A phenylalanine on a β-strand lies amid the binding site of this bacterial glyoxalase-like domain-containing protein, in a surface rich in methionines and edged by aspartates. The starting binder was a helical miniprotein of 77 residues. All structures here were computed, so every effect on binding is a prediction rather than a measurement.

Target sequence: MNLLMQVSLFSEDFVTLSEFYRDCFDLTENESLRSDVFRGYMAGDVMVGFSALAAYDMLGLTPRKAGEGDQTAFTFKCESKLSLDEIVEKAKGLGATMVQEQFMTYYHWYMAVLRDPDGNAIRLACTNP

Starting binder sequence: GEEAERILELAKNAKTDEDIEEVLRLLKEIPDPKVIEEAIKALEEALTPEQKAKFKKELSQHKLARAMLTWAAQQAQ

Co-folded model of the target and the binder:
Amino acid sequence: MNLLMQVSLFSEDFVTLSEFYRDCFDLTENESLRSDVFRGYMAGDVMVGFSALAAYDMLGLTPRKAGEGDQTAFTFKCESKLSLDEIVEKAKGLGATMVQEQFMTYYHWYMAVLRDPDGNAIRLACTNP
Amino acid sequence: GEEAERILELAKNAKTDEDIEEVLRLLKEIPDPKVIEEAIKALEEALTPEQKAKFKKELSQHKLARAMLTWAAQQAQ
């Protein structure tokens, strides 16, 4: 079976970025993967990997330049409207910026859109508000 | 095995840039995260600060490969 096993974020300060996600979403680290170039955290069955910039050359990838817009967003499912609001406040205190304040969609999801400290887009969604 | 022991011995005794390059090359042929981890630890204990800086990119790439191999093995369980 083909599965999404990992998504990767590359950062100059990947430890600090990993701690933002750990603290905002109460993620559990896979400590066996830890090194001075990597941190891995579980988001359900998918690992969110945080890698030093050396990973770009290893994978044949080029860093995105600041201001080039968004092509991806991670969506974290929140348990309730209250939990979503609490995560928004915690994320802002840890260096996130707001893109879209909380709103109710026409299909009845309660959502907000943030950027993490490195500028990656995050959607928060409560699908049963 | 014998290959892993040889790589570890070479890492512990590495002195020249050529010694370091040989260890790093051999590690590409051994997809065993424990061997990679031990060899890199031994190399970093043997290398001068100048050598660590010179080989930092390749050392980092082996450390990342170790993490990926470990994660894949955990997925297989």

The binder met the target through its fourth helix, whose Leu64, Ala67 and Met68 surrounded that phenylalanine, Phe38. Further along, binder Trp71 lay against target Met5, Leu33, Met42 and Met47. Binder Lys57 and Lys63 formed salt bridges with target Asp57 and Asp36, respectively. Each trial was made on, and compared with, the best design so far, called the baseline. All substitutions were in the binder.

In the first trial, Glu38→Asp + Ser60→Ala was predicted to be harmless. Binder position 38, in the third helix, stayed clear of the target with either acidic side chain. Position 60 only grazed target Val37 and Ala54, with or without its hydroxyl. With nothing gained, the baseline was retained.

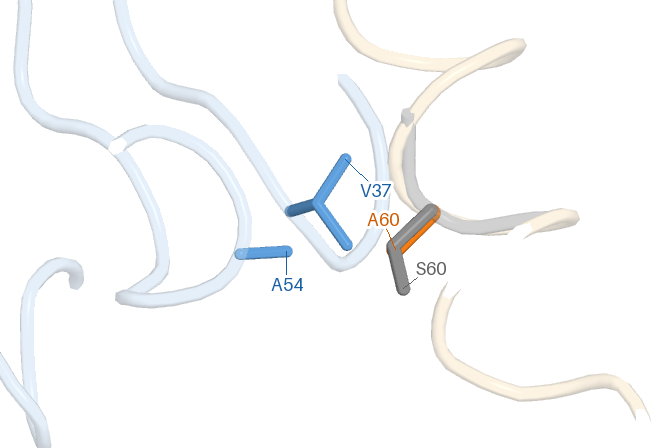
Ser60→Ala beside target Val37 and Ala54, with the old side chain in gray, the new one in orange and target residues in blue. Here and below, any dashes link polar atoms that lie close in one sampled model; the discussion ignores those that don't recur across predictions.

Ser60→Ala + Met68→Gln gave a poorer predicted binder. Met68 had rested against target Gln6 and Phe38, whereas glutamine merely brushed Met58. Binder Arg66 also lost its hydrogen bonds to the backbone of target Ser32, Leu33 and Arg34. A polar amide was probably a poor replacement for methionine beside an aromatic ring.

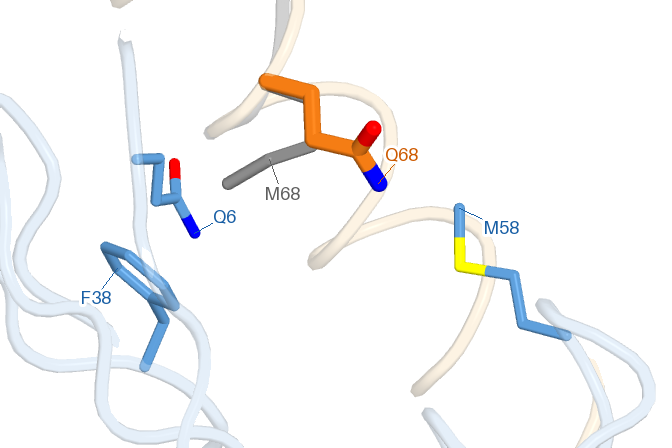
Met68→Gln with target Gln6, Phe38 and Met58.

With Gln74→Tyr, the design was expected to be a weaker binder. Glutamine had hydrogen-bonded to target Asn30 and Ser32, while tyrosine simply leaned on Asn30. Binder Thr70 gained a contact with Ser32, but this apparently did not repay the lost bonds.

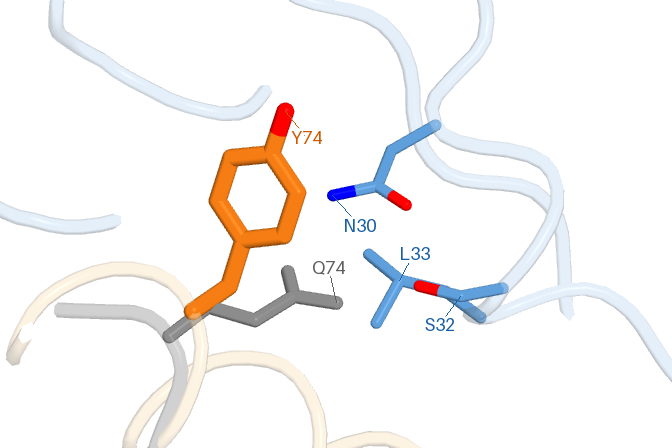
Gln74→Tyr with target Asn30, Ser32 and Leu33.

Ala65→Tyr + Ala72→Ser was predicted to be tolerated, without advantage, and was not kept. Before and after, position 65 made only glancing contact with target Met58, as did position 72 with Met5. Both seemed to lie at the margin, where even a large ring added little.

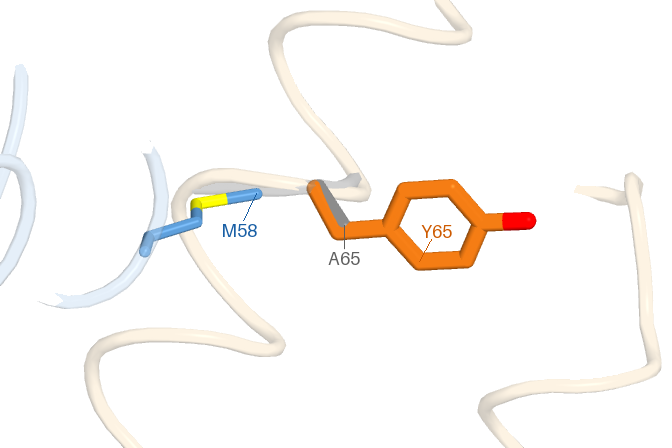
Ala65→Tyr near target Met58.

Thr70→Asp + Ala72→Leu made the design less likely to bind, by the model. Aspartate kept threonine's contact with target Leu33, but leucine lost alanine's light touch on Met5, and binder Arg66 lost its bond to the Arg34 backbone. A charge against nonpolar Leu33 may have been costly, although the two substitutions were not separated.

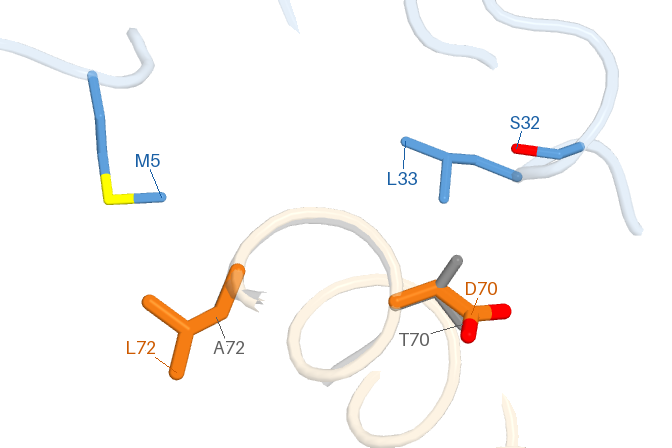
Thr70→Asp + Ala72→Leu with target Met5, Ser32 and Leu33.

Ala42→Gly left predicted binding about the same, and the baseline stood. This position in the binder's third helix engaged the target in neither form. Glycine tends to destabilize helices, but no clear penalty appeared.

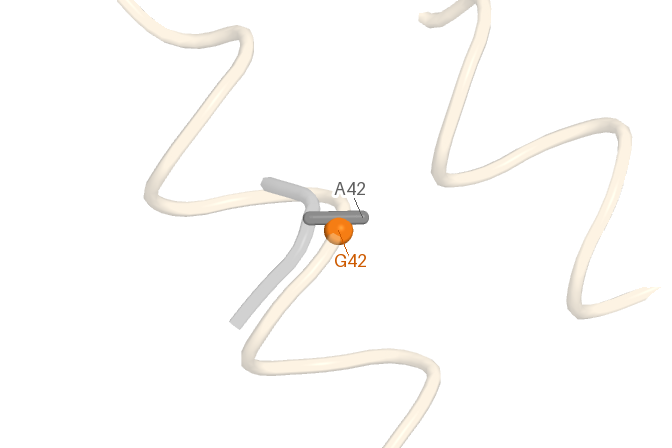
Ala42→Gly, with no target residue near enough to be drawn.

On its own, Ser60→Ala was predicted to be harmless. Alanine skimmed target Val37 and Ala54 just as serine had, suggesting that the hydroxyl contributed little. The starting design remained the baseline.

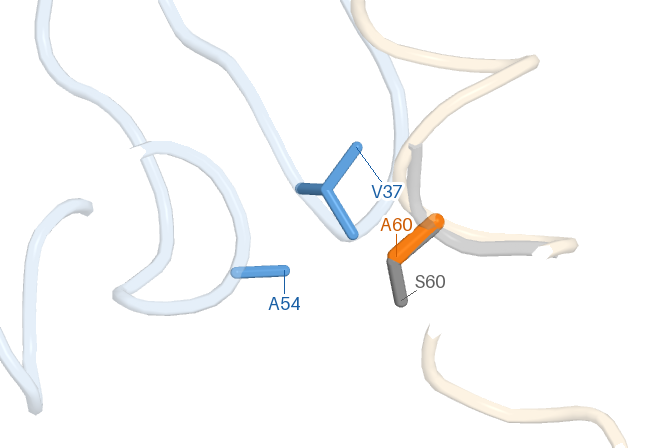
Ser60→Ala alongside target Val37 and Ala54.

Ala65→Asp + Gln74→Met was predicted to be damaging. Aspartate made fuller contact with target Met58 than alanine had, placing a charge against a nonpolar side chain. Methionine reached Asn30 but could not reproduce glutamine's hydrogen bonds to it and to Ser32. Either substitution could have contributed, though the lost bonds echoed the tyrosine result.

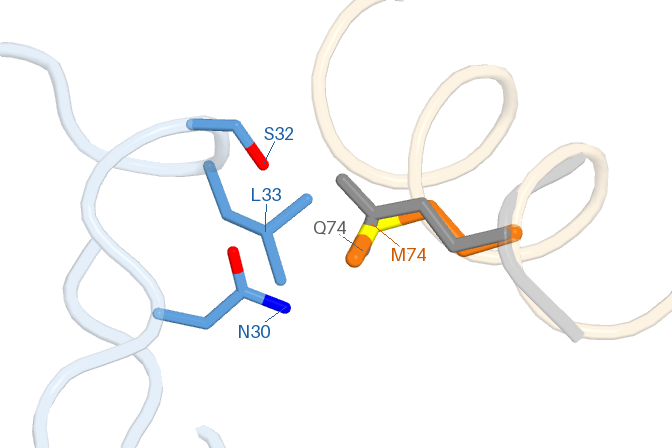
Gln74→Met with target Asn30, Ser32 and Leu33.

Arg66→His + Met68→Leu produced a poorer predicted binder. Arginine had lain along target Leu33 and bonded to the backbone from Ser32 to Arg34, whereas the shorter histidine scarcely reached Ser32. Leucine gave up methionine's contact with Phe38 and only brushed Met5 and Gln6. Long, flexible side chains plausibly suited both positions, but the cost could not be divided between them.

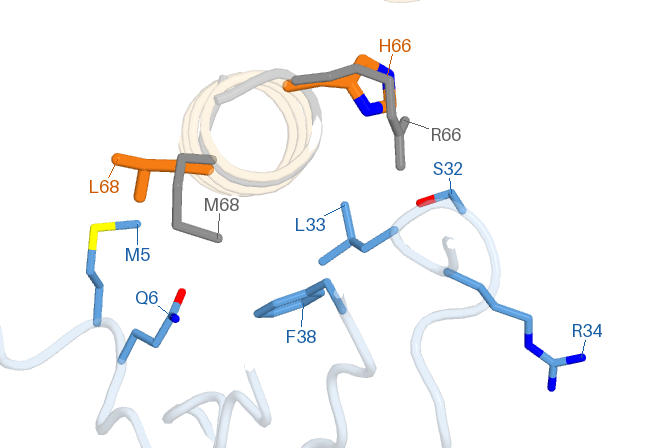
Arg66→His + Met68→Leu with target Met5, Gln6, Ser32, Leu33, Arg34 and Phe38.

The design carrying Ser60→Ala + Gln61→Ile was expected to be a stronger binder and became the baseline. Position 60 still grazed target Val37 and Ala54, and isoleucine, like glutamine, lay against Met58. Because Ser60→Ala alone had made little difference, Ile61 was the likely source of the gain, presumably as a better hydrophobic partner for methionine.

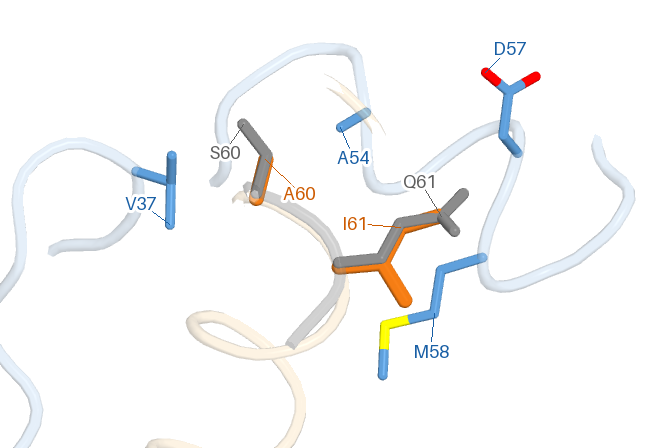
Gln61→Ile + Ser60→Ala with target Val37, Ala54, Asp57 and Met58.

His62→Ala was predicted to be advantageous and joined Ala60 and Ile61 in the baseline. Neither histidine nor alanine made lasting contact with the target, so the contacts did not explain the result. Alanine's strong preference for helices may have steadied the binding helix.

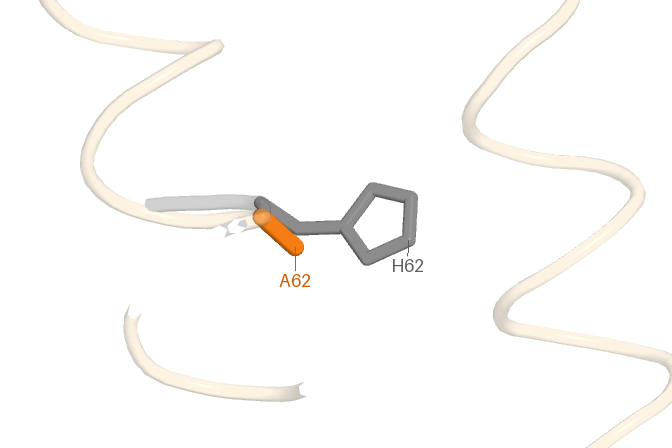
His62→Ala, with no target residue within drawing range.

Lys57→Arg + Lys63→Tyr left the design far less likely to bind, by the model. Arginine preserved the salt bridge to target Asp57. Tyrosine, however, settled against Ser35, abandoning lysine's salt bridge to Asp36 and its contact with Val37. That made position 63 the likelier cause, although arginine was never tried alone.

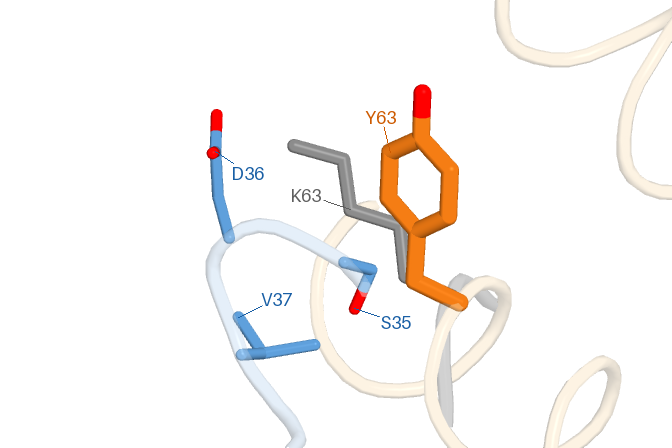
Lys63→Tyr with target Ser35, Asp36 and Val37.

Ala60→Leu + Lys63→Thr gave a much poorer predicted binder. Leucine pressed against target Val37 and Ala54, which alanine had only skimmed. Threonine kept the Val37 contact but lost the bridge to Asp36. The closer fit at position 60 either failed to compensate or added to the harm through crowding.

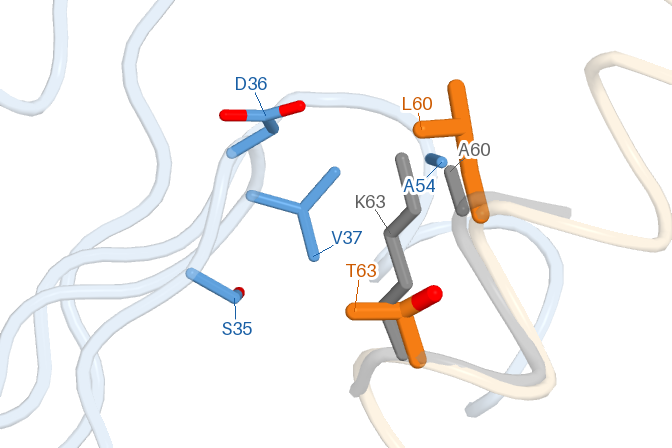
Lys63→Thr + Ala60→Leu with target Ser35, Asp36, Val37 and Ala54.

Lys63→Leu alone was predicted to be harmful. Leucine retained contact with target Val37 but not with Asp36, and binder Ala67 lost the contact it made with Leu33 in the baseline. Every replacement of Lys63 had removed the salt bridge, suggesting that its charge mattered. It may also have offset repulsion between Asp36 and the binder's nearby Glu44.

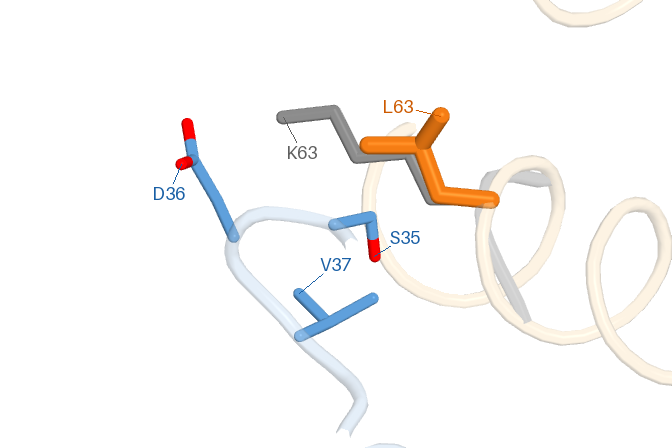
Lys63→Leu with target Ser35, Asp36 and Val37.

Ala60→Ser + Ile61→Gln, which restored two starting residues, was expected to yield a weaker binder. Position 60 kept its faint contacts, while glutamine still met target Met58 and even added a hydrogen bond to the Ala54 backbone. A hydrophobic neighbor for Met58 seemed to be worth more than that bond.

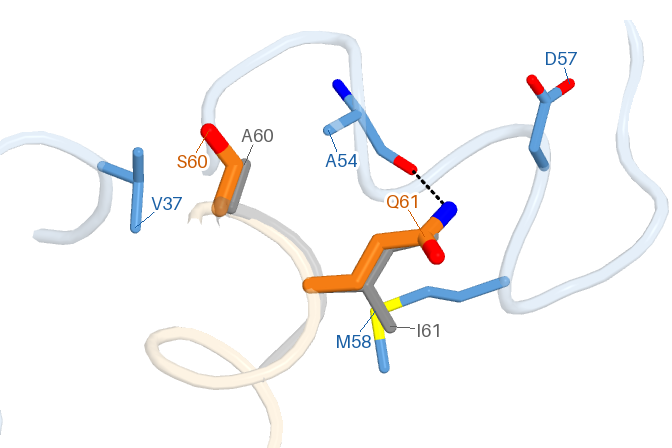
Ile61→Gln + Ala60→Ser with target Val37, Ala54, Asp57 and Met58.

Ala60→Leu + Gln74→Leu was predicted to be severely damaging. Leu60 again bore on target Val37 and Ala54, while Leu74 only brushed Asn30 and Ser32, without glutamine's hydrogen bonds. Binder Thr70 gained contact with Ser32, and Ala67 lost contact with Leu33. Both designs containing Leu60 had fared very badly in the model, but each had also lost a polar interaction, so crowding remained only a suspicion.

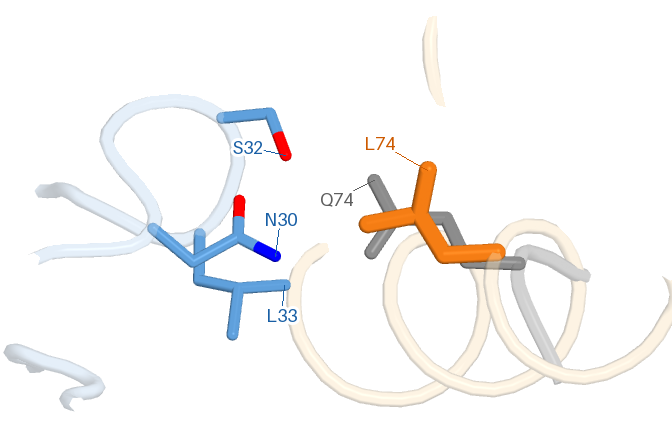
Gln74→Leu with target Asn30, Ser32 and Leu33.

Leu64→Tyr resulted in a poorer predicted binder. Leucine had nestled among target Val37, Phe38, Ala54, Ala55 and Met58, and tyrosine lost Val37 and Ala54 from that set. The long, flat ring probably matched this hollow less well than a compact, branched side chain.

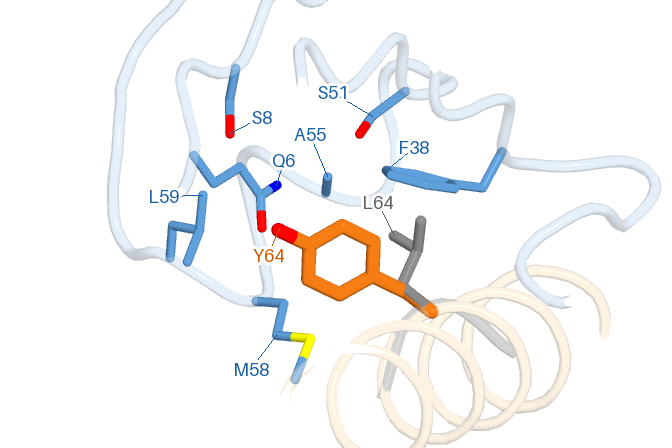
Leu64→Tyr with target Gln6, Ser8, Phe38, Ser51, Ala55, Met58 and Leu59.

After Ala67→Lys, the design was expected to be a much weaker binder. Lysine kept alanine's contacts with target Leu33 and Phe38 and gained a hydrogen bond to Gln6. However, binder Leu64 lost contact with Ala54, and Arg66 lost its bonds to the Ser32 and Leu33 backbone. A long, charged side chain in this close, nonpolar space probably disturbed the seating of the helix.

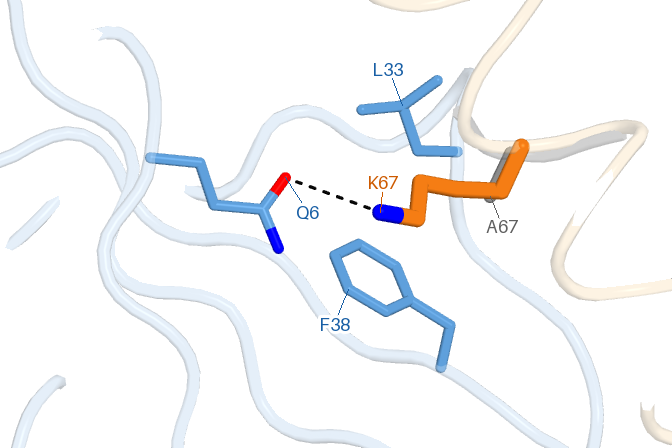
Ala67→Lys with target Gln6, Leu33 and Phe38.

The best design overall carried Ser60→Ala + Gln61→Ile + His62→Ala. It was a far better predicted binder than the starting design, and its interface was modeled with confidence. Most original contacts persisted, and binder Trp71 now also hydrogen-bonded to the backbone of target Met5.

Final binder sequence: GEEAERILELAKNAKTDEDIEEVLRLLKEIPDPKVIEEAIKALEEALTPEQKAKFKKELAIAKLARAMLTWAAQQAQ

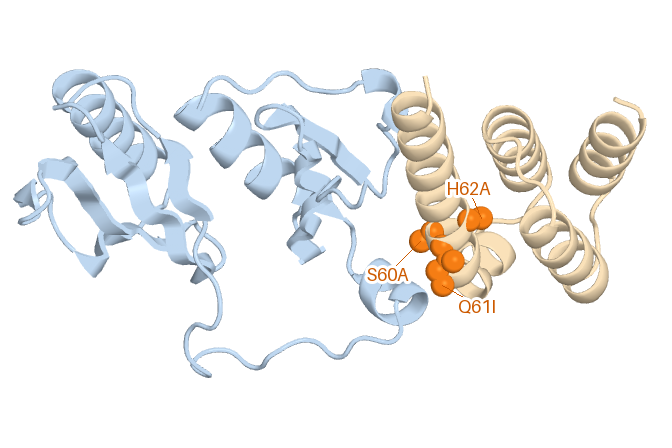
The final complex, with the target in pale blue, the binder in pale orange and the side chains that differ from the start as orange spheres.

For this target, the predictions favored a helix with a closely fitted hydrophobic face: Ile61 against target Met58, Leu64 in the hollow beside Phe38, a small Ala67 against Leu33 and Phe38, and a flexible Met68 reaching Gln6 and Phe38. Binder Trp71 covered the methionine cluster, though it was never varied. Around this face, they favored a positive Lys63 for target Asp36, a long Arg66 for the backbone from Ser32 to Arg34, and the amide of Gln74 for Asn30 and Ser32. Binder position 57 stayed positive opposite target Asp57 throughout, while alanine suited positions 60 and 62.

The predictions argued against bulk or charge at binder position 67, tyrosine at 64, and trading the polar interactions at 63 and 74 for nonpolar contact. Less certainly, because these came only in pairs, they discouraged leucine at 60, aspartate at 65 or 70, and replacing Arg66 or Met68.